The target is a bacterial type II toxin-antitoxin system ParE-like toxin domain-containing protein.

Target sequence: MKKLVEKPLKNLFQEAVMDILTNPYCGQIKVGDLQGFWGYDIQYKGINYEIAYVIIENDDGSPQYVVFYMAGTRENFWNEIKRYLR

Starting minibinder sequence: GYNILRFTKKDGTTAYLVLPEDVSEEDIEEIEEEIYEKFEGASLREMINIIIKIIDKYNLNAPASIPARDDDDDDDDDDDGGYLYVFIFRLPKQ

Co-folded model of the target and the binder:
């Protein structure tokens, strides 16, 4: 039974992306040295996953673009994002 | 429907661009050529700006739904060591 366990997790990620694209402010704003980023938490089988994103707004403050960031390693996720953004 | 363009730099950064299915083959080829020309020497910030300019030039809005997926991987040899994946969507105005 290939990828059956991964299919529900992929569906959760896809649903989370659609939630964010529908309302980008539904996640949690990050602070400190992560200022400017948002996070959206996903719980699956006791494991917490997080989608990182940035909202780029129109002049009137409405959302215009959403930039999603996903890293290949979970343990250093935010450090890798910060490293690539320097 | 949609098409997905995938571009991986030597440093492992991978960018995805989701294209509506109605984007012409000619436009897709222009987009691929521009990305291929510009991405390898670009910083992450420059890559994001390049993609945003492409999105604006070709009016590539986010799809109405992100499909569950239609490319079941009967073969999955895509562990090419990408460490950072970036997706950029423009939200349609209402």
């Amino acid at each position: 039974m290939k990828k059956l366990v991964e299919k529900p997790l992929k569906n959760l990620f896809q649903e989370a992306v659609m939630d964010i694209l529908t309302n980008p402010y539904c996640g949690q704003i990050k602070v400190g040295d992560l200022q400017g980023f948002w996070g959206y938490d996903i719980q699956y089988k006791g494991i917490n996953y997080e989608i990182a994103y940035v909202i780029i707004e129109n002049d009137d403050g409405s959302p215009q673009y959403v930039v999603f960031y996903m890293a290949g390693t979970r343990e250093n996720f935010w450090n890798e994002i910060k490293r690539y953004l320097r | 429907g949609y098409n997905i363009l995938r571009f991986t730099k030597k440093d492992g950064t991978t960018a995805y661009l989701v294209l509506p299915e109605d984007v012409s083959e000619e436009d897709i080829e222009e987009i691929e050529e521009e990305i291929y020309e510009k991405f390898e020497g670009a910083s992450l910030r420059e890559m994001i700006n390049i993609i945003i300019k492409i999105i604006d030039k070709y009016n590539l809005n986010a799809p109405a739904s992100i499909p569950a997926r239609d490319d079941d991987d009967d073969d999955d040899d895509d562990d090419d060591g990408g460490y950072l994946y970036v997706f950029i969507f423009r939200l349609p105005k209402q």

All structures and outcomes here are computed predictions, not measurements.

## Step 1

The binder carrying Glu32 to Asp, Lys53 to Glu and Phe89 to Tyr is predicted to fall far short of the incumbent, the best design so far, here the starting one. Of these residues only Phe89 steadily engages the target, resting against its Leu21 and Phe68 and pairing backbones with its Val66. The variant cannot be placed reliably, perhaps because a hydroxyl suits this nonpolar patch poorly.

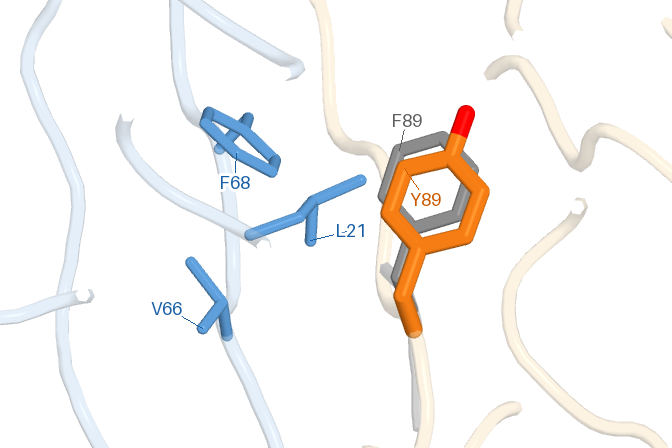
Phe89 to Tyr near target Leu21, Val66 and Phe68, with the old side chain gray, the new orange and target residues blue. In every panel, a dashed line is a polar contact in that particular model; the description keeps to bonds found in a majority of the models.

## Step 2

Modelled with the target, the variant combining Pro67 to Tyr, Ala68 to Tyr, Val86 to Trp and Phe89 to Trp seems a much weaker binder. The incumbent's Val86 lies against target Tyr69, on the same strand as its Phe89. Tryptophans may overcrowd this strand, though no dependable complex emerges to check that.

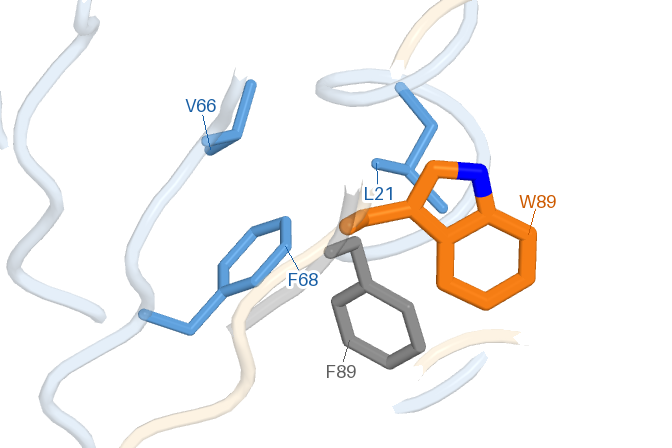
Phe89 to Trp near target Leu21, Val66 and Phe68.

## Step 3

Asp56 to Glu, Ala64 to Leu and Tyr83 to Phe are expected to leave binding far looser. Binder Asp56, in the second helix, hydrogen-bonds to target Tyr65, while the other two only graze the target. A longer acid might misalign that bond, but the variant's position is uncertain.

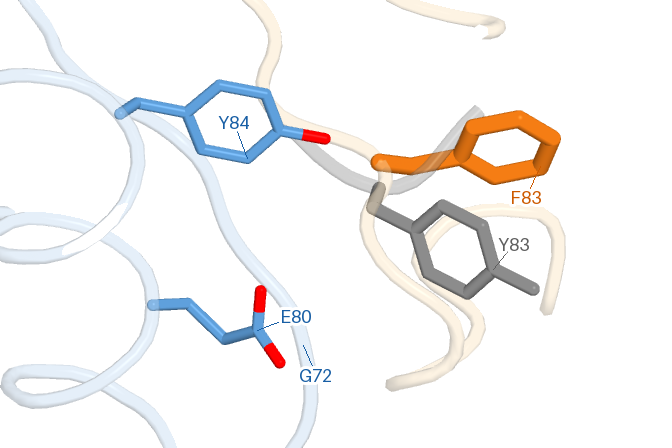
Tyr83 to Phe near target Gly72, Glu80 and Tyr84.

## Step 4

If Ile35 to Met, Phe39 to Leu and Phe87 to Tyr are tested together, they are predicted to come out ahead of the incumbent. Binder Tyr87 keeps phenylalanine's backbone hydrogen bond to target Phe68 and its packing against target Phe68 and Met70. The other two, in the first helix, have no steady target contact, so the contacts leave the gain unexplained. All three are carried forward.

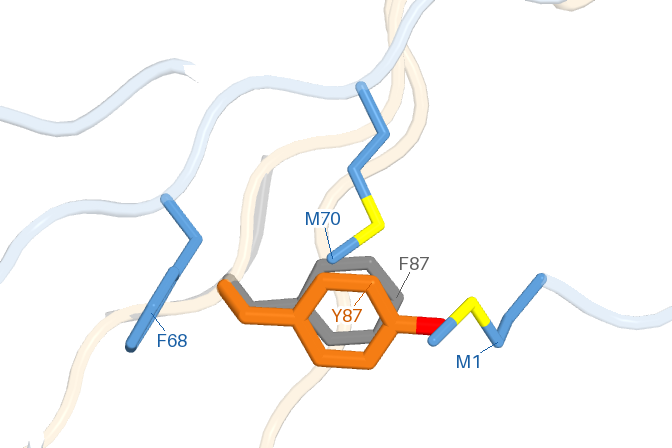
Phe87 to Tyr near target Met1, Phe68 and Met70.

## Step 5

In this binder, Asp56 to Val, Phe89 to Leu and Arg90 to Phe sharply reduce predicted binding. The incumbent's Asp56 and Arg90 both meet target Tyr65. Valine's side chain cannot hydrogen-bond, and leucine offers less surface than phenylalanine. Either could matter, but no reliable arrangement is found.

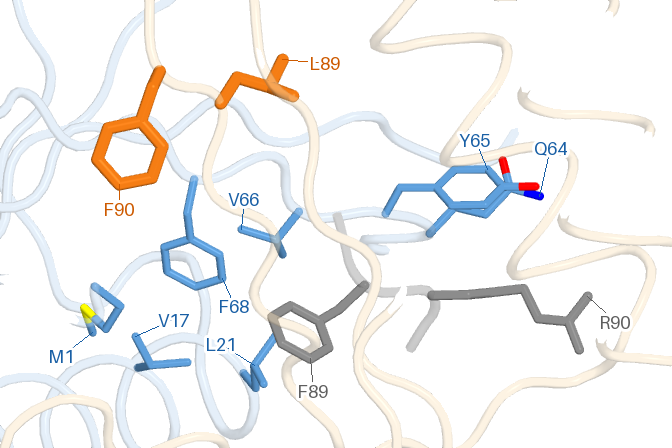
Phe89 to Leu and Arg90 to Phe, overlaid on the incumbent's pose, near target Leu21, Tyr65 and Phe68.

## Step 6

The binder carrying Asp11 to Arg, Ile55 to Val and Leu91 to Glu is predicted to greatly underperform the incumbent. Binder Leu91 nestles among target Leu21, Pro63, Gln64 and Val66. Burying a charge in this largely nonpolar site is plausibly costly, although the variant has no trustworthy placement.

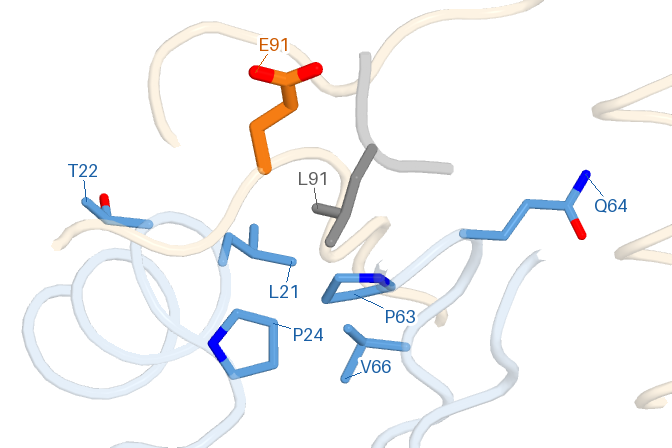
Leu91 to Glu near target Leu21, Pro63, Gln64 and Val66.

## Step 7

The modelled variant with Ile52 to Val, Tyr83 to Ser and Leu84 to Met seems much weaker. Binder Ile52 normally covers target Tyr65, binder Tyr83 pairs backbones with target Gly72, and binder Leu84 meets target Tyr69 and Tyr84. Smaller or more flexible side chains may loosen this fit; the new contacts are unresolved.

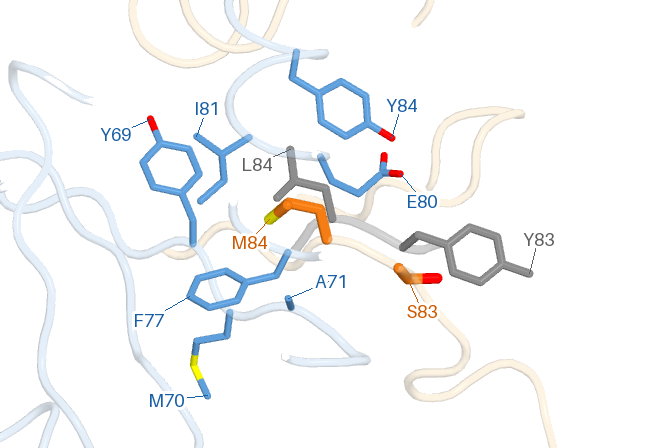
Leu84 to Met and Tyr83 to Ser near target Tyr69, Ile81 and Tyr84.

## Step 8

Tested together, Asp11 to Met, Ala68 to Gln, Tyr85 to Phe and Ile88 to Leu are expected to finish behind the incumbent. Binder positions 85 and 88 keep their contacts with target Met70 and Val67. Binder positions 11 and 68 lose backbone hydrogen bonds to target Tyr84 and Gln14 respectively, which may explain the decline.

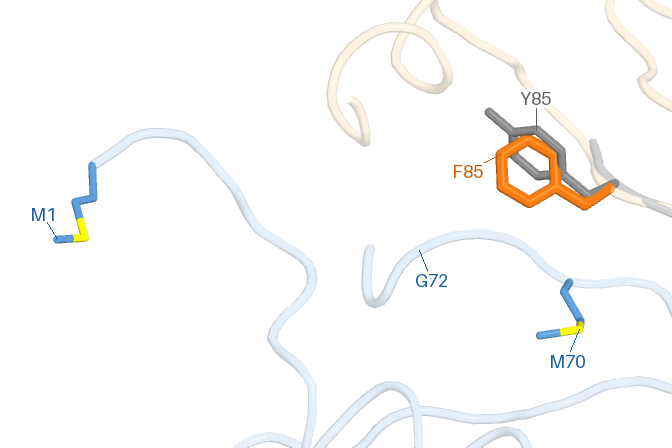
Tyr85 to Phe near target Met1, Met70 and Gly72.

## Step 9

Ile48 to Arg, Ile52 to Tyr and Asp78 to Ile greatly reduce computed binding. The incumbent's Ile48 and Ile52 form a helical face against target Val67, Tyr69 and Tyr65. Added charge and bulk probably disturb this hydrophobic packing, though the variant cannot be positioned with confidence.

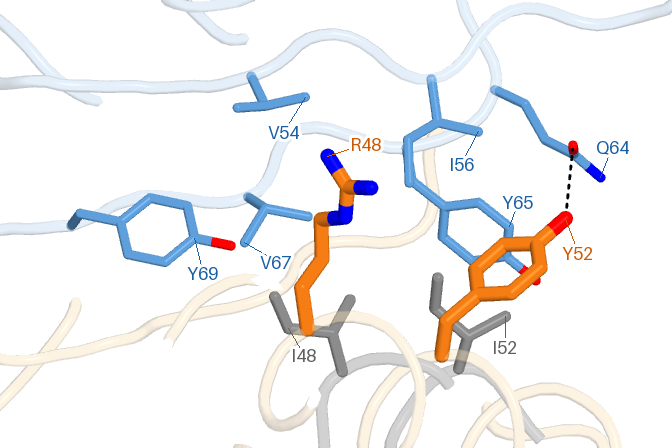
Ile48 to Arg and Ile52 to Tyr near target Tyr65, Val67 and Tyr69.

## Step 10

The binder carrying Met35 to Ile, Pro67 to Arg, Gly82 to Asn and Tyr83 to Pro is predicted to outperform the incumbent. In the binder's loop, Asn82 gains a backbone hydrogen bond to target Tyr84, while Pro83 gives up the one to target Gly72.

The binder also shifts: its Ile55 meets target Tyr65, its Asp56 hydrogen-bonds to target Gln64 and its Asp70 forms a salt bridge with target Arg83, although its Tyr85 stops packing against target Met70. The gain may come from this resettling. All four substitutions are kept, restoring the original Ile35.

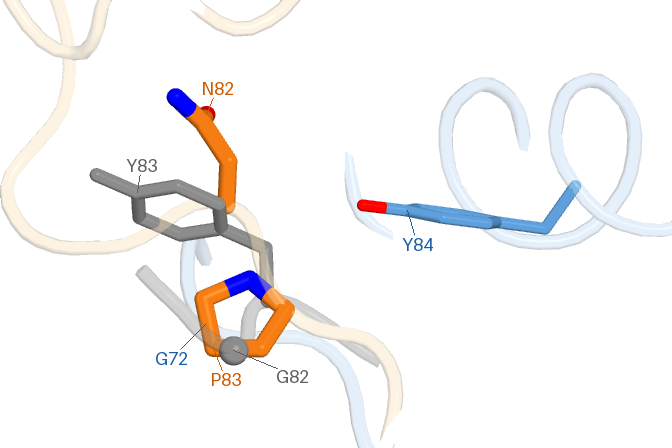
Tyr83 to Pro and Gly82 to Asn near target Gly72 and Tyr84.

## Step 11

Modelled in complex, the variant with Asp71 to Glu, Asp74 to Glu and Pro83 to Tyr seems to bind about as well as the incumbent. The loop acids keep their charge and have little target contact, and either residue at binder position 83 only brushes the target. The incumbent stays.

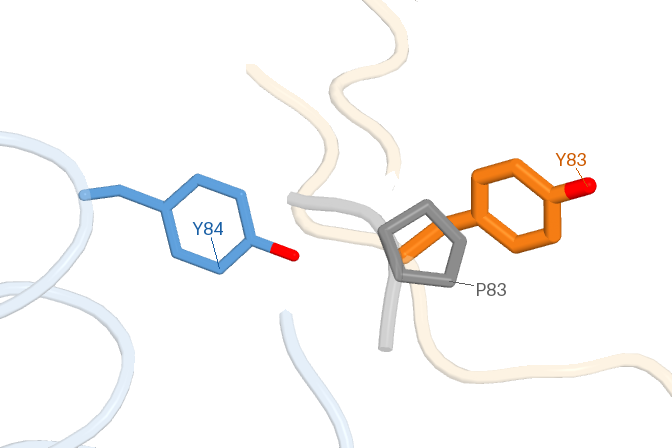
Pro83 to Tyr near target Tyr84.

## Step 12

Ile52 to Thr, Gly81 to Pro, Leu84 to Phe and Phe89 to Leu are predicted to leave binding less tight. Binder Thr52 adds a backbone hydrogen bond to target Tyr65, and binder Phe84 reaches target Met70 and Ile81. However, binder Leu89 loses target Leu21, and binder Arg45 loses its hydrogen bond to the backbone of target Leu85. These losses apparently outweigh the gains.

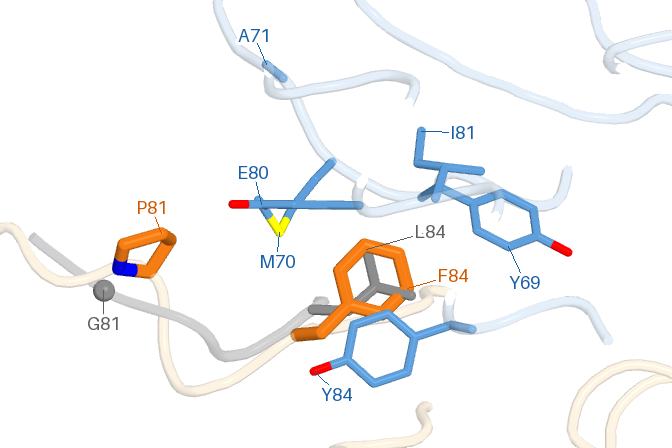
Leu84 to Phe and Gly81 to Pro near target Tyr69, Met70, Ile81 and Tyr84.

## Step 13

If Asp11 to Gly, Tyr16 to Glu and Leu60 to Val are tested, they are expected to come out ahead of the incumbent. None of these positions steadily touches the target before or after. Binder Tyr85 regains its packing against target Met70, suggesting an indirect effect. All three are carried forward.

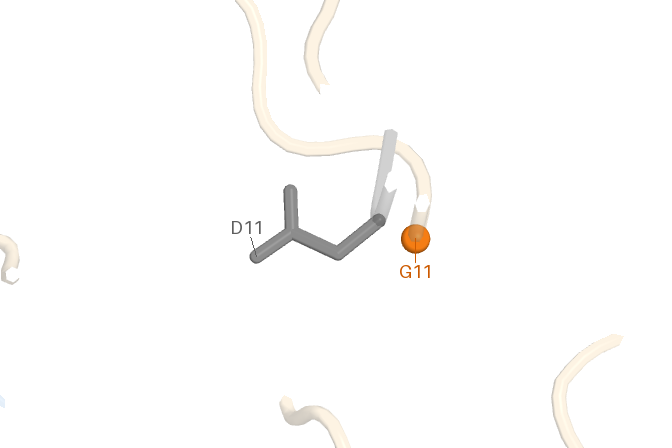
Asp11 to Gly, with no target residue close enough to draw.

## Step 14

In this binder, Ile48 to Ala, Pro83 to Asn, Tyr85 to Leu and Tyr87 to Leu strongly reduce predicted binding. Binder Ala48 no longer reaches target Val67 and Tyr69, binder Leu85 loses side-chain contact with target Met70, and binder Asp56 loses its bond to target Gln64. The backbone bonds at binder positions 85 and 87 survive, suggesting that strand pairing needs the support of side-chain packing.

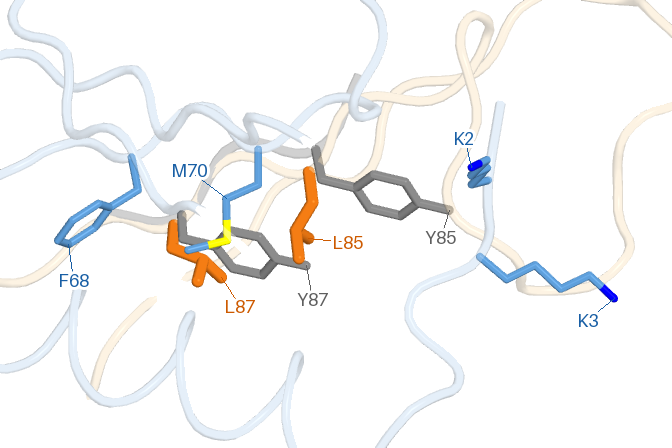
Tyr87 to Leu and Tyr85 to Leu near target Phe68 and Met70.

## Step 15

The binder carrying Asp56 to Thr, Arg69 to Glu, Arg90 to Lys and Leu91 to Ala is predicted to fall far below the incumbent. Binder Thr56 lacks aspartate's hydrogen bonds to target Gln64 and Tyr65, and binder Ala91 misses target Leu21 and Val66. Both side chains may be too short. Some contacts appear elsewhere, but binder Ile48 also loses its packing.

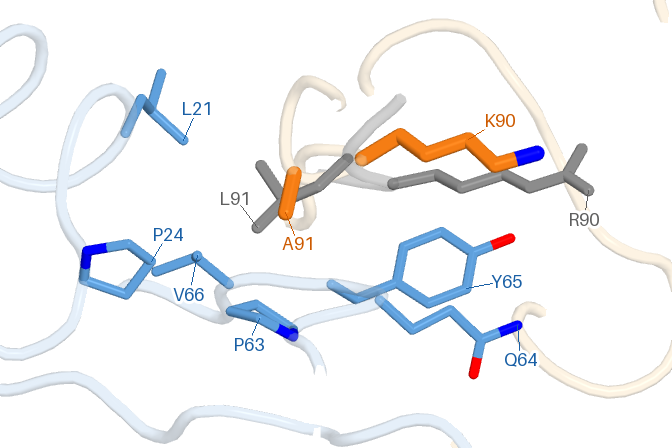
Leu91 to Ala and Arg90 to Lys near target Leu21, Gln64, Tyr65 and Val66.

## Step 16

The modelled variant with Leu5 to Phe, Ala68 to Leu, Tyr85 to Phe and Tyr87 to Ile seems a weaker binder. Binder positions 85 and 87 keep their backbone bonds but lose their packing on the target's Phe68 and Met70 surface. New contacts with target Tyr84, including a backbone hydrogen bond from binder Leu68, apparently do not compensate.

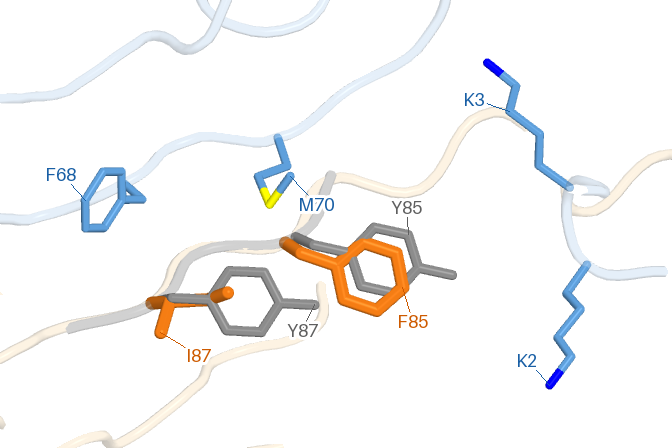
Tyr87 to Ile and Tyr85 to Phe near target Phe68 and Met70.

## Step 17

Asp22 to Glu, Glu32 to Asp and Pro83 to Tyr are expected to loosen binding. Their own contacts are unchanged, but binder Asp56 loses its bond to target Gln64 and binder Tyr87 its packing against target Phe68. The cause seems indirect, and Pro83 to Tyr cannot be singled out, having been part of a neutral variant in step 11.

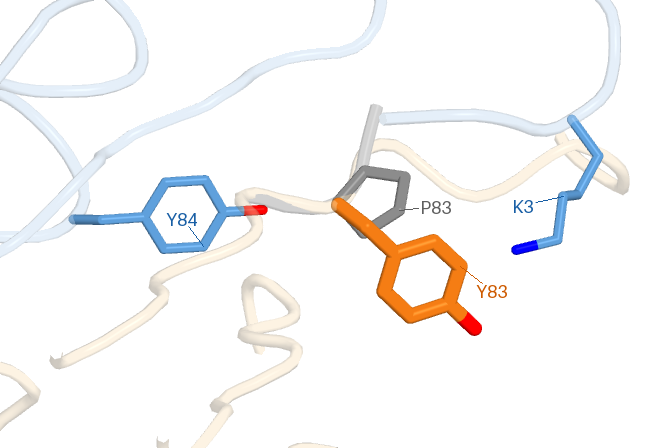
Pro83 to Tyr near target Lys3 and Tyr84.

## What the target wants

The best design comes from step 13 and is predicted to bind far better than the start. It differs from the start by having Gly11, Glu16, Leu39, Val60, Arg67, Asn82, Pro83 and Tyr87.

Final sequence: GYNILRFTKKGGTTAELVLPEDVSEEDIEEIEEEIYEKLEGASLREMINIIIKIIDKYNVNAPASIRARDDDDDDDDDDDGNPLYVYIFRLPKQ

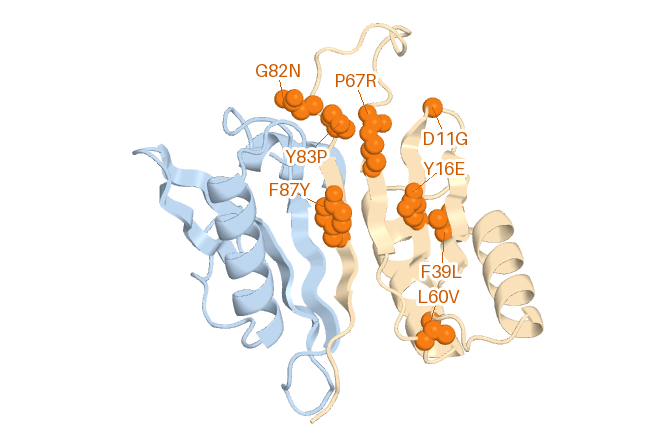
The final complex, with the target pale blue, the binder pale orange and side chains that differ from the start as orange spheres.

The predictions favor a binder strand whose positions 85, 87, 89 and 91 pair backbones with target Met70, Phe68, Val66 and Gln64. Aromatic side chains suit the first three, and leucine suits the last. Binder Leu84, Val86 and Ile88 add nonpolar packing.

On the binder's second helix, they favor aliphatic residues at 44, 48, 52 and 55, covering target Tyr65, Val67, Tyr69, Tyr84 and Leu85. Polar links complete the interface: binder Asp56 to target Gln64 and Tyr65, binder Arg45 to the backbone of target Leu85, and, from the binder's loop, Asp70 to target Arg83 and Asn82 to target Thr73 and Tyr84.

Because substitutions come in groups, individual preferences remain inferences. The predictions argue against charged or very small residues at binder positions 48 and 91, against aliphatic residues at 87, and against replacing the binder's Asp56 or Phe89.